# Substitutions in a minibinder against a Luteibacter DUF2188 protein

Our target is a DUF2188 domain-containing protein from Luteibacter.

Target sequence: MAQVRIYVMYPAHNTRTWHVSINGRDGESYTDGLVALHAACERARVMEEMGDDVTVMQEDAAGAWHIVRE

Starting minibinder: SKRKEKIKKIIEALRKKYILGEEVEEKFSDEEIFEVSQNLSPEEYEEVMKVLLAILKIRKKSAEYRKIAIELLKSKYENLRKMAIYNLLIDLLN

A model of the two together, with the target as the first chain:
């Protein structure tokens, strides 16, 4: 059992690309924040089924992080 | 209050743009959209949900996008529902 954090990262300056990162490792990229959020939550569900303790977080436009689910 | 004014303006903008098909001049920053999405009263939440669900039914988004949006908006996790509103409002208003 591991503690896992999945991050939905707000697009960098001059991009419209949300990035999903798992424990700091690069994952997939999305052109829509809602799709990125869904992908992060599906990953969390799969990992929880494997016994991991997962938290999903999303970054806002100001760079602040928010817990989406635990 | 200023929060209630922002929420009213966002709902009005959504209705004008997507339900009535009118031009909307008002702009909302991502920060304003975030604040609104996270601070809805129960009544404001229900009103926003009703408008968003109506827009999803009539807007020409892909079937997959509509499925994802509805799934997230109906999640058992309160914070996930609020974040889904945030991301959906960003898509619709920006």
């Amino acid at each position: 059992m591991a503690q896992v954090r999945i991050y939905v990262m707000y697009p960098a300056h001059n991009t419209r690309t949300w990035h999903v990162s798992i424990n700091g490792r690069d994952g997939e990229s999305y052109t829509d924040g809602l799709v990125a959020l869904h992908a992060a939550c599906e990953r969390a569900r799969v990992m929880e089924e494997m016994g991991d303790d997962v938290t999903v977080m999303q970054e806002d436009a100001a760079g602040a992080w928010h817990i989406v689910r635990e | 209050s200023k929060r209630k004014e922002k929420i009213k303006k966002i709902i009005e903008a959504l209705r004008k743009k997507y339900i009535l098909g009118e031009e909307v001049e008002e702009k909302f920053s991502d920060e304003e959209i975030f604040e609104v999405s996270q601070n809805l009263s129960p009544e404001e939440y229900e009103e926003v949900m009703k408008v968003l669900l109506a827009i999803l039914k009539i807007r020409k988004k892909s079937a997959e996008y509509r499925k994802i949006a509805i799934e997230l908006l109906k999640s058992k996790y309160e914070n996930l529902r609020k974040m889904a509103i945030y991301n959906l409002l960003i898509d619709l208003l920006n």

All structures and binding outcomes here are computed predictions, not measurements.

## F34K and L80I

Let's begin with two substitutions together. Binder F34, in helix 2, rests against target D60 and H66. Binder L80, in helix 5, touches target L37, C41 and V68, and shares a backbone hydrogen bond with V68.

The variant comes out behind in the prediction, so the starting design remains our reference, the best so far. K34 adds a salt bridge to target D60, but I80 trades target L37 for R69 and loses the hydrogen bond. Poorer packing there may outweigh the new charge pair.

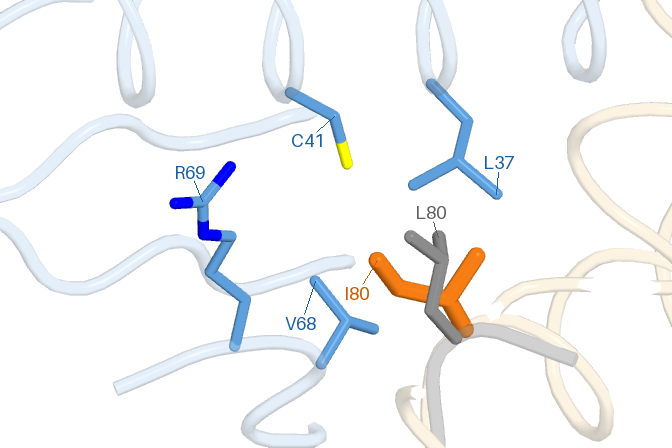
L80I, with the old side chain in gray, the new one in orange, and target L37, C41, V68 and R69 in blue. Only one of the repeated predictions is pictured each time, with dashes for its possible hydrogen bonds; a bond that most other predictions lack is treated as absent in the text.

## D91L

Binder D91, in helix 5, sits near another negative charge, target D32. With leucine here, predicted binding is essentially unchanged, and we keep the reference. L91 only grazes D32, which suggests that the repulsion it removes costs little.

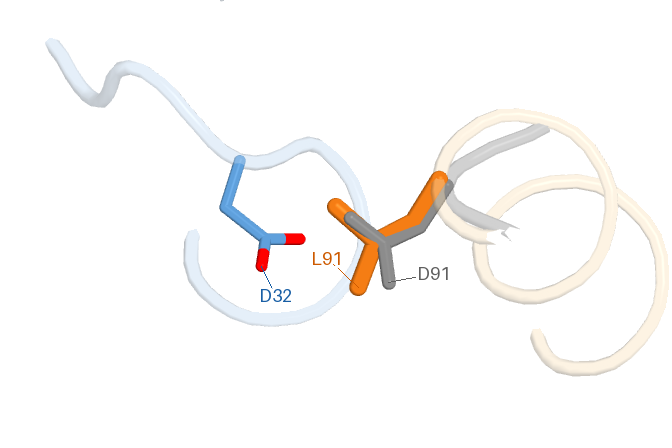
D91L beside target D32.

## N79L and D91L

Now D91L comes with a second substitution in helix 5. Binder N79 hydrogen-bonds to the backbone of target I67 and touches target V68.

The variant draws level in silico, and the reference stands. L79 keeps the V68 contact without the hydrogen bond, while L91 again skims target D32. That bond appears dispensable, at least in this pairing.

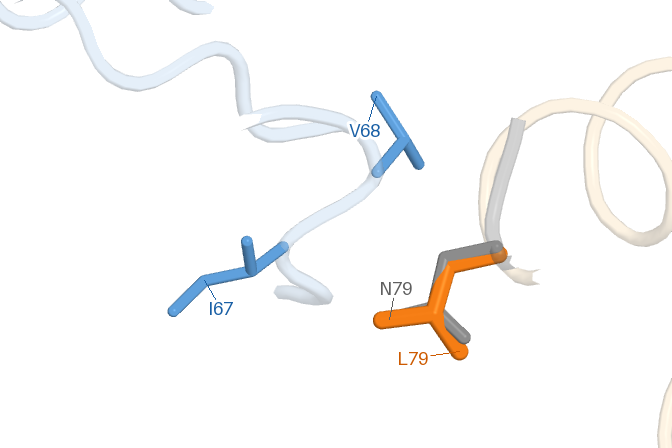
N79L with target I67 and V68.

## E71K and L72I

In helix 4, binder E71 lies near the like-charged target E42, and binder L72 leans on target L34, L37 and H38.

This pair is predicted to impair binding and is dropped. The variant has no reliable placement on the target, so we have no new contacts to read. Lysine ought to suit E42, which casts suspicion on isoleucine's shape, but we cannot separate the two.

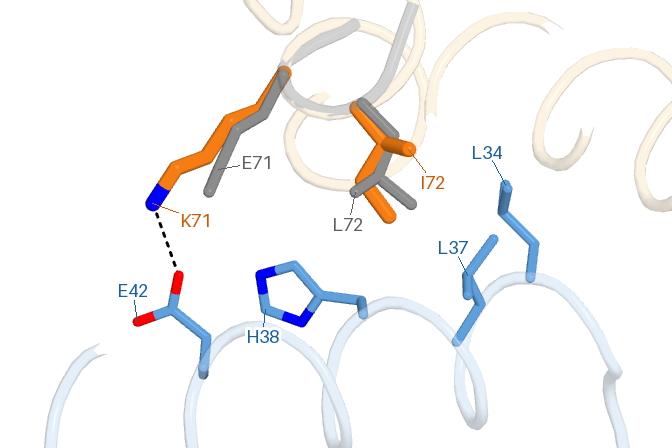
L72I and E71K with target L34, L37, H38 and E42.

## A69F

Binder A69, also in helix 4, just brushes target L34. Phenylalanine here is computed to be highly unfavorable, and no dependable bound arrangement emerges. A plausible reading is that the gap accommodates a methyl group but not a ring. We keep alanine.

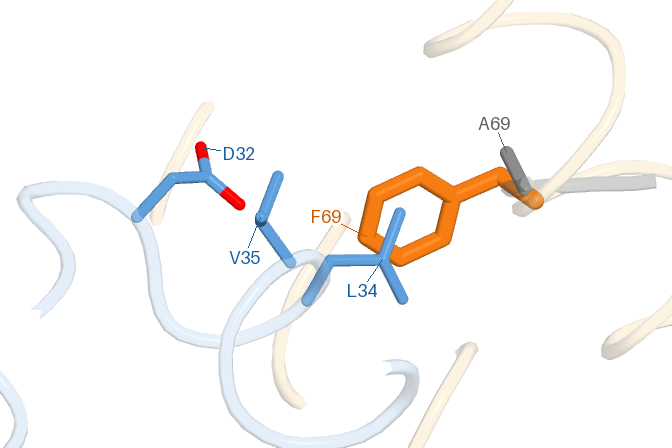
A69F laid onto the reference pose, with target D32, L34 and V35.

## Y65D and N87Y

Binder Y65, in helix 4, covers target D32, L34 and V35. Binder N87, in helix 5, meets target G33 and L34 and hydrogen-bonds to target Q58.

The variant falls far behind the reference in the prediction, and its docking is uncertain. Aspartate would give up an aromatic surface and bring negative charge toward D32, while tyrosine may crowd position 87. Either could be responsible.

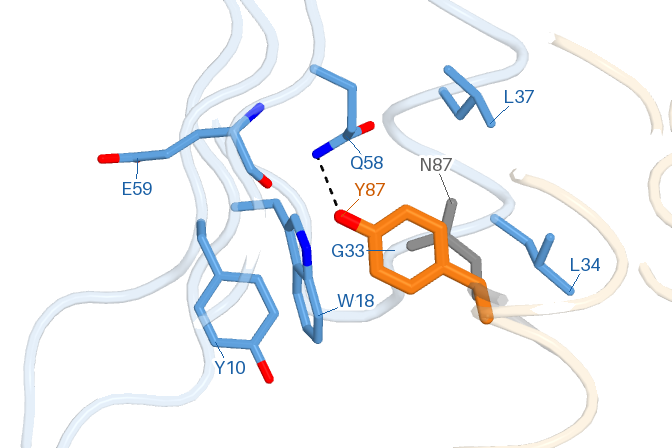
N87Y with surrounding target residues, including W18, G33, L34 and Q58.

## F34L and Y65V

Here two binder rings become smaller aliphatic groups: F34, against target D60 and H66, and Y65, against target D32, L34 and V35.

The modelled interface deteriorates, and neither substitution is kept. The new leucine retains only D60, and the valine scarcely reaches D32 and V35. Uncovering target L34 is one likely cost, though both substitutions shed contacts.

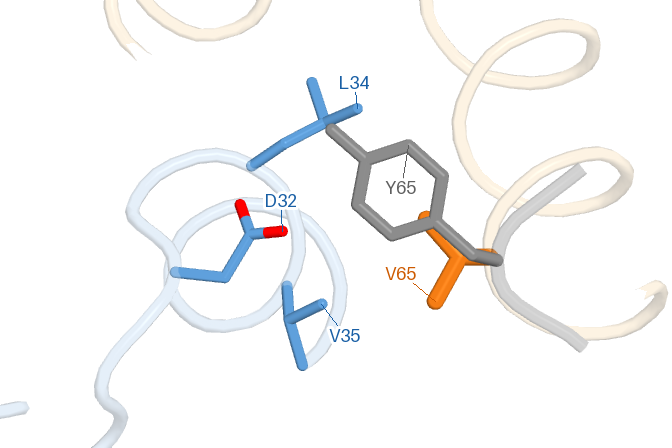
Y65V with target D32, L34 and V35.

## D30T and L80F

Binder D30, in helix 2, touches and hydrogen-bonds to target Y10. Binder L80, you'll recall, sits among target L37, C41 and V68.

In silico, the variant underperforms the reference by a wide margin. It finds no trustworthy position on the target, so we can only suspect a disturbed hydrogen bond, an oversized ring, or both.

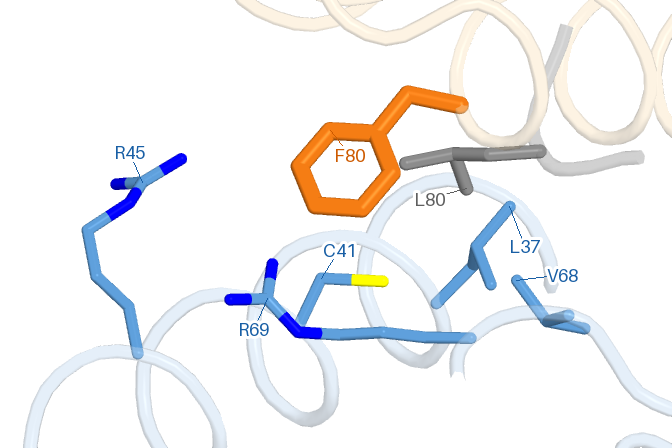
L80F with target L37, C41, R45, V68 and R69.

## L80F

Next we take L80F alone, facing the same target L37, C41 and V68. It is predicted to impair binding severely, again leaving the complex unresolved. So this substitution is damaging without D30T, probably because the ring is too bulky for the site. Leucine stays.

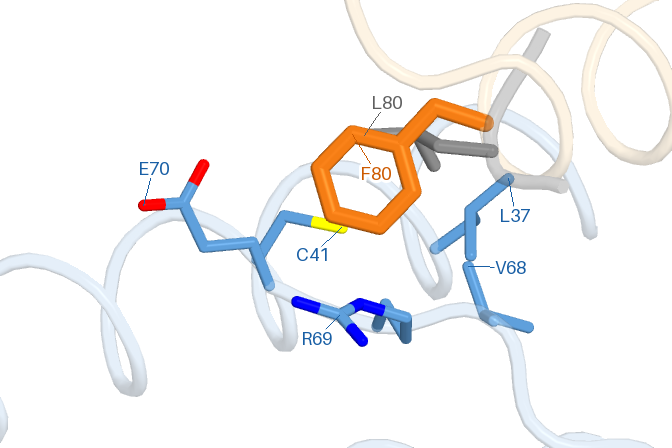
L80F with target L37, C41, V68, R69 and E70.

## Y77R

Binder Y77 sits in the loop before helix 5, against target R69. With arginine there, the modelled interface improves, and this variant becomes the reference.

R77 still lies against R69, despite their like charges. Elsewhere, binder Y86 gains contact with target D60 and binder N87 hydrogen-bonds to the backbone of target G33, while binder L80 loses its backbone bond. Flat guanidinium groups can stack, which may help, as may those more distant adjustments.

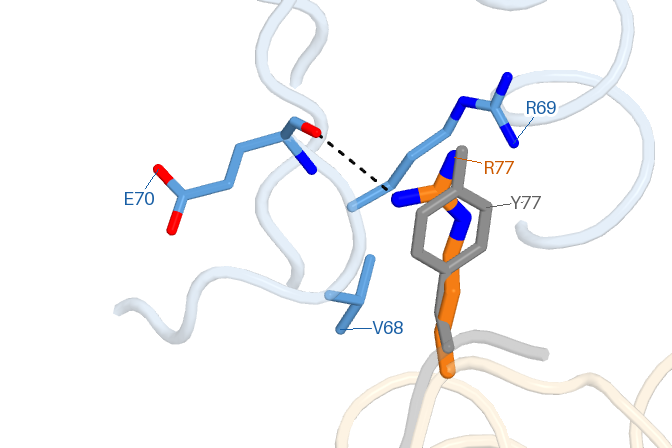
Y77R with target V68, R69 and E70.

## L72S and M83L

In our new reference, binder L72 touches target L34 and H38. Binder M83, in helix 5, reaches target L37, Q58, H66 and V68.

The pair is computed to be strongly unfavorable and is discarded. No credible binding mode appears. Serine would remove hydrophobic surface, and branched leucine may not fit where flexible methionine does, but their shares of the loss are unknown.

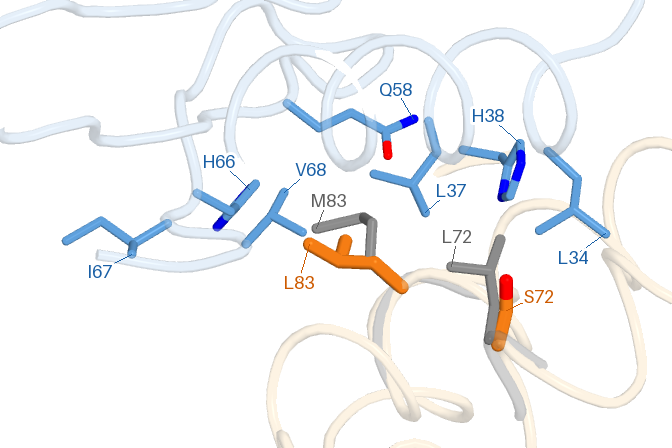
M83L and L72S with target residues including L34, L37, H38, Q58, H66 and V68.

## A69S and Y86K

Binder A69 lightly touches target L34. Binder Y86, in helix 5, rests on target D60 and hydrogen-bonds to the backbone of target A61.

This variant comes out far behind in the prediction, and the reference holds. Its placement is too uncertain to give contacts. Lysine could pair with D60 yet may poorly replace the ring; alternatively, serine's hydroxyl may be unwelcome beside L34.

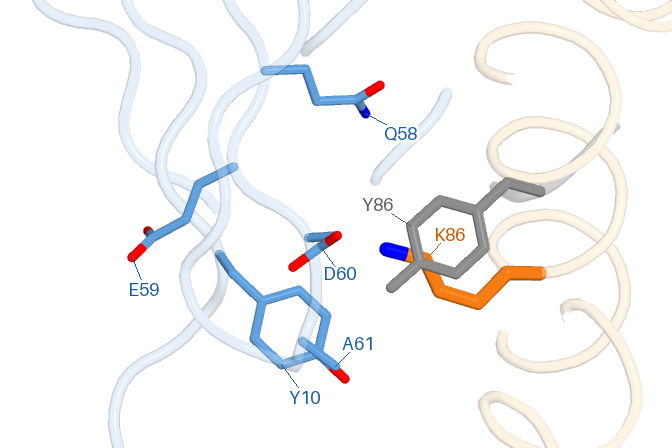
Y86K with target Y10, Q58, E59, D60 and A61.

## L80I

Now binder L80, still touching target L37, C41 and V68, becomes isoleucine with no accompanying substitution. The variant underperforms in silico and is set aside.

I80 keeps C41 and V68 but loses L37, just as it does alongside F34K. These side chains are isomers, so shape is the likely issue: isoleucine branches closer to the backbone.

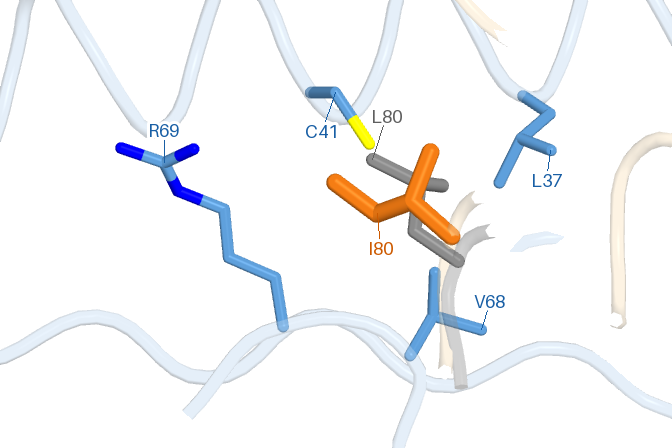
L80I with target L37, C41, V68 and R69.

## F34N and D91E

Binder F34, against target D60 and H66, turns small and polar, while binder D91, near target D32, grows by one carbon.

The pair is predicted to improve binding greatly, giving us a new reference. N34 leaves H66 but touches and hydrogen-bonds to D60, and E91 stays near D32. Binder D30 also gains a salt bridge to target R16, and binder I90 meets target W18. An amide may suit acidic D60 better than a phenyl ring does, although we cannot credit either substitution alone.

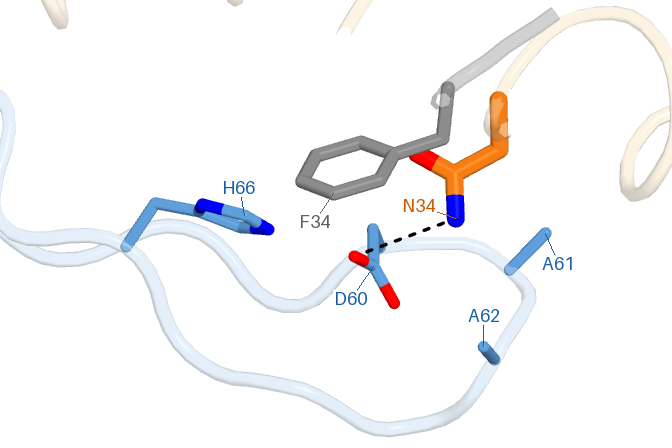
F34N with target D60, A61, A62 and H66.

## N87H

Binder N87 nestles against target G33 and L34 and hydrogen-bonds to target Q58. With histidine, the modelled interface deteriorates sharply, so asparagine remains.

Notice that H87 keeps those contacts and adds target W18 and L37. However, binder D30 loses its salt bridge to target R16, and binder Y65 loses a hydrogen bond to target D32. The larger side chain may shift the whole binder, which would also fit the variant containing N87Y.

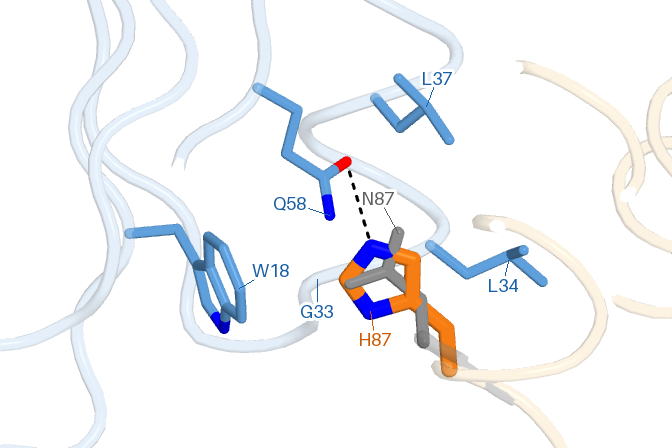
N87H with target W18, G33, L34, L37 and Q58.

## R77K

Binder R77, lying against target R69, becomes lysine, which has the same charge. The substitution is computed to be very unfavorable, and we retain arginine.

K77 makes only glancing contact with target V68 and R69. Tyrosine and arginine both offer a flat group and both pack against R69, so shape seems to matter here in a way that charge cannot replace.

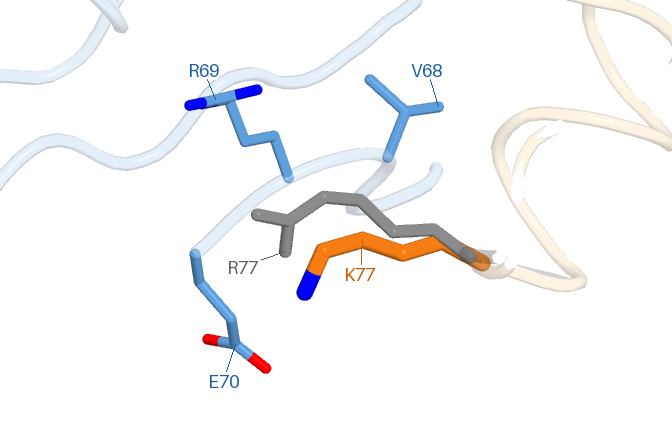
R77K with target V68, R69 and E70.

## N34P and R59L

Binder N34 touches and hydrogen-bonds to target D60. Binder R59, in a loop, has no lasting contact with the target.

The variant comes out ahead in the prediction and becomes the reference. P34 touches D60 without the hydrogen bond, and L59 stays out of the interface. Binder Q38 now meets target H66, and binder I68 and L88 meet target L34, although binder D30 loses its salt bridge. Proline may adjust how helix 2 sits, but the contacts don't settle which substitution helps.

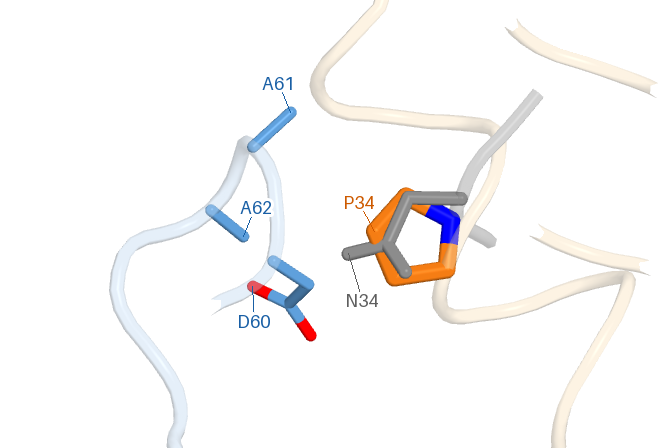
N34P with target D60, A61 and A62.

## What this target wants from a binder

That last reference is our best design. It carries F34P, R59L, Y77R and D91E, and far outperforms the starting design in silico.

Final sequence: SKRKEKIKKIIEALRKKYILGEEVEEKFSDEEIPEVSQNLSPEEYEEVMKVLLAILKILKKSAEYRKIAIELLKSKRENLRKMAIYNLLIELLN

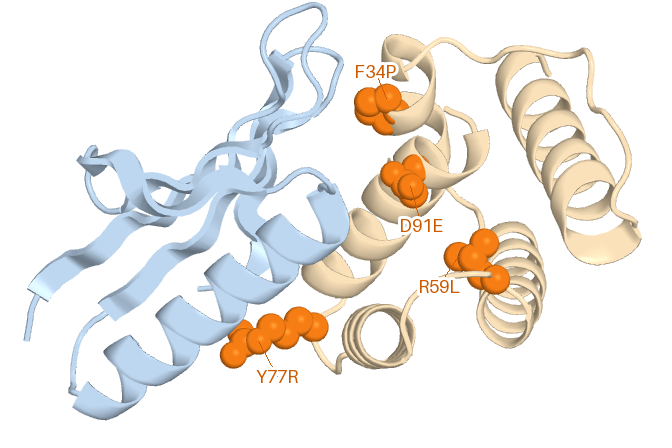
The whole final complex, with the target pale blue, the binder pale orange, and side chains that differ from the start as orange spheres.

The predictions favor hydrophobic cover over target L34, L37, H38, C41 and V68, supplied by binder Y65, I68, L72, L80, M83 and L88. Position 80 gives the clearest evidence, preferring leucine to isoleucine and especially to phenylalanine. Around this core, binder D30, Y65, Y86 and N87 hydrogen-bond to target Y10, D32, A61 and Q58, respectively, and binder E91 forms a salt bridge with target R16.

On the binder, they also favor small alanine at 69, arginine at 77 and asparagine at 87. A compact asparagine or proline looks suitable at 34, though each appears only with another substitution. Removing like-charge pairs brings no predicted gain in these variants, and extra contacts guarantee none. The predictions argue against rings at 69, 80 and 87, against lysine at 77 and, less certainly, against trimming Y65 or L72.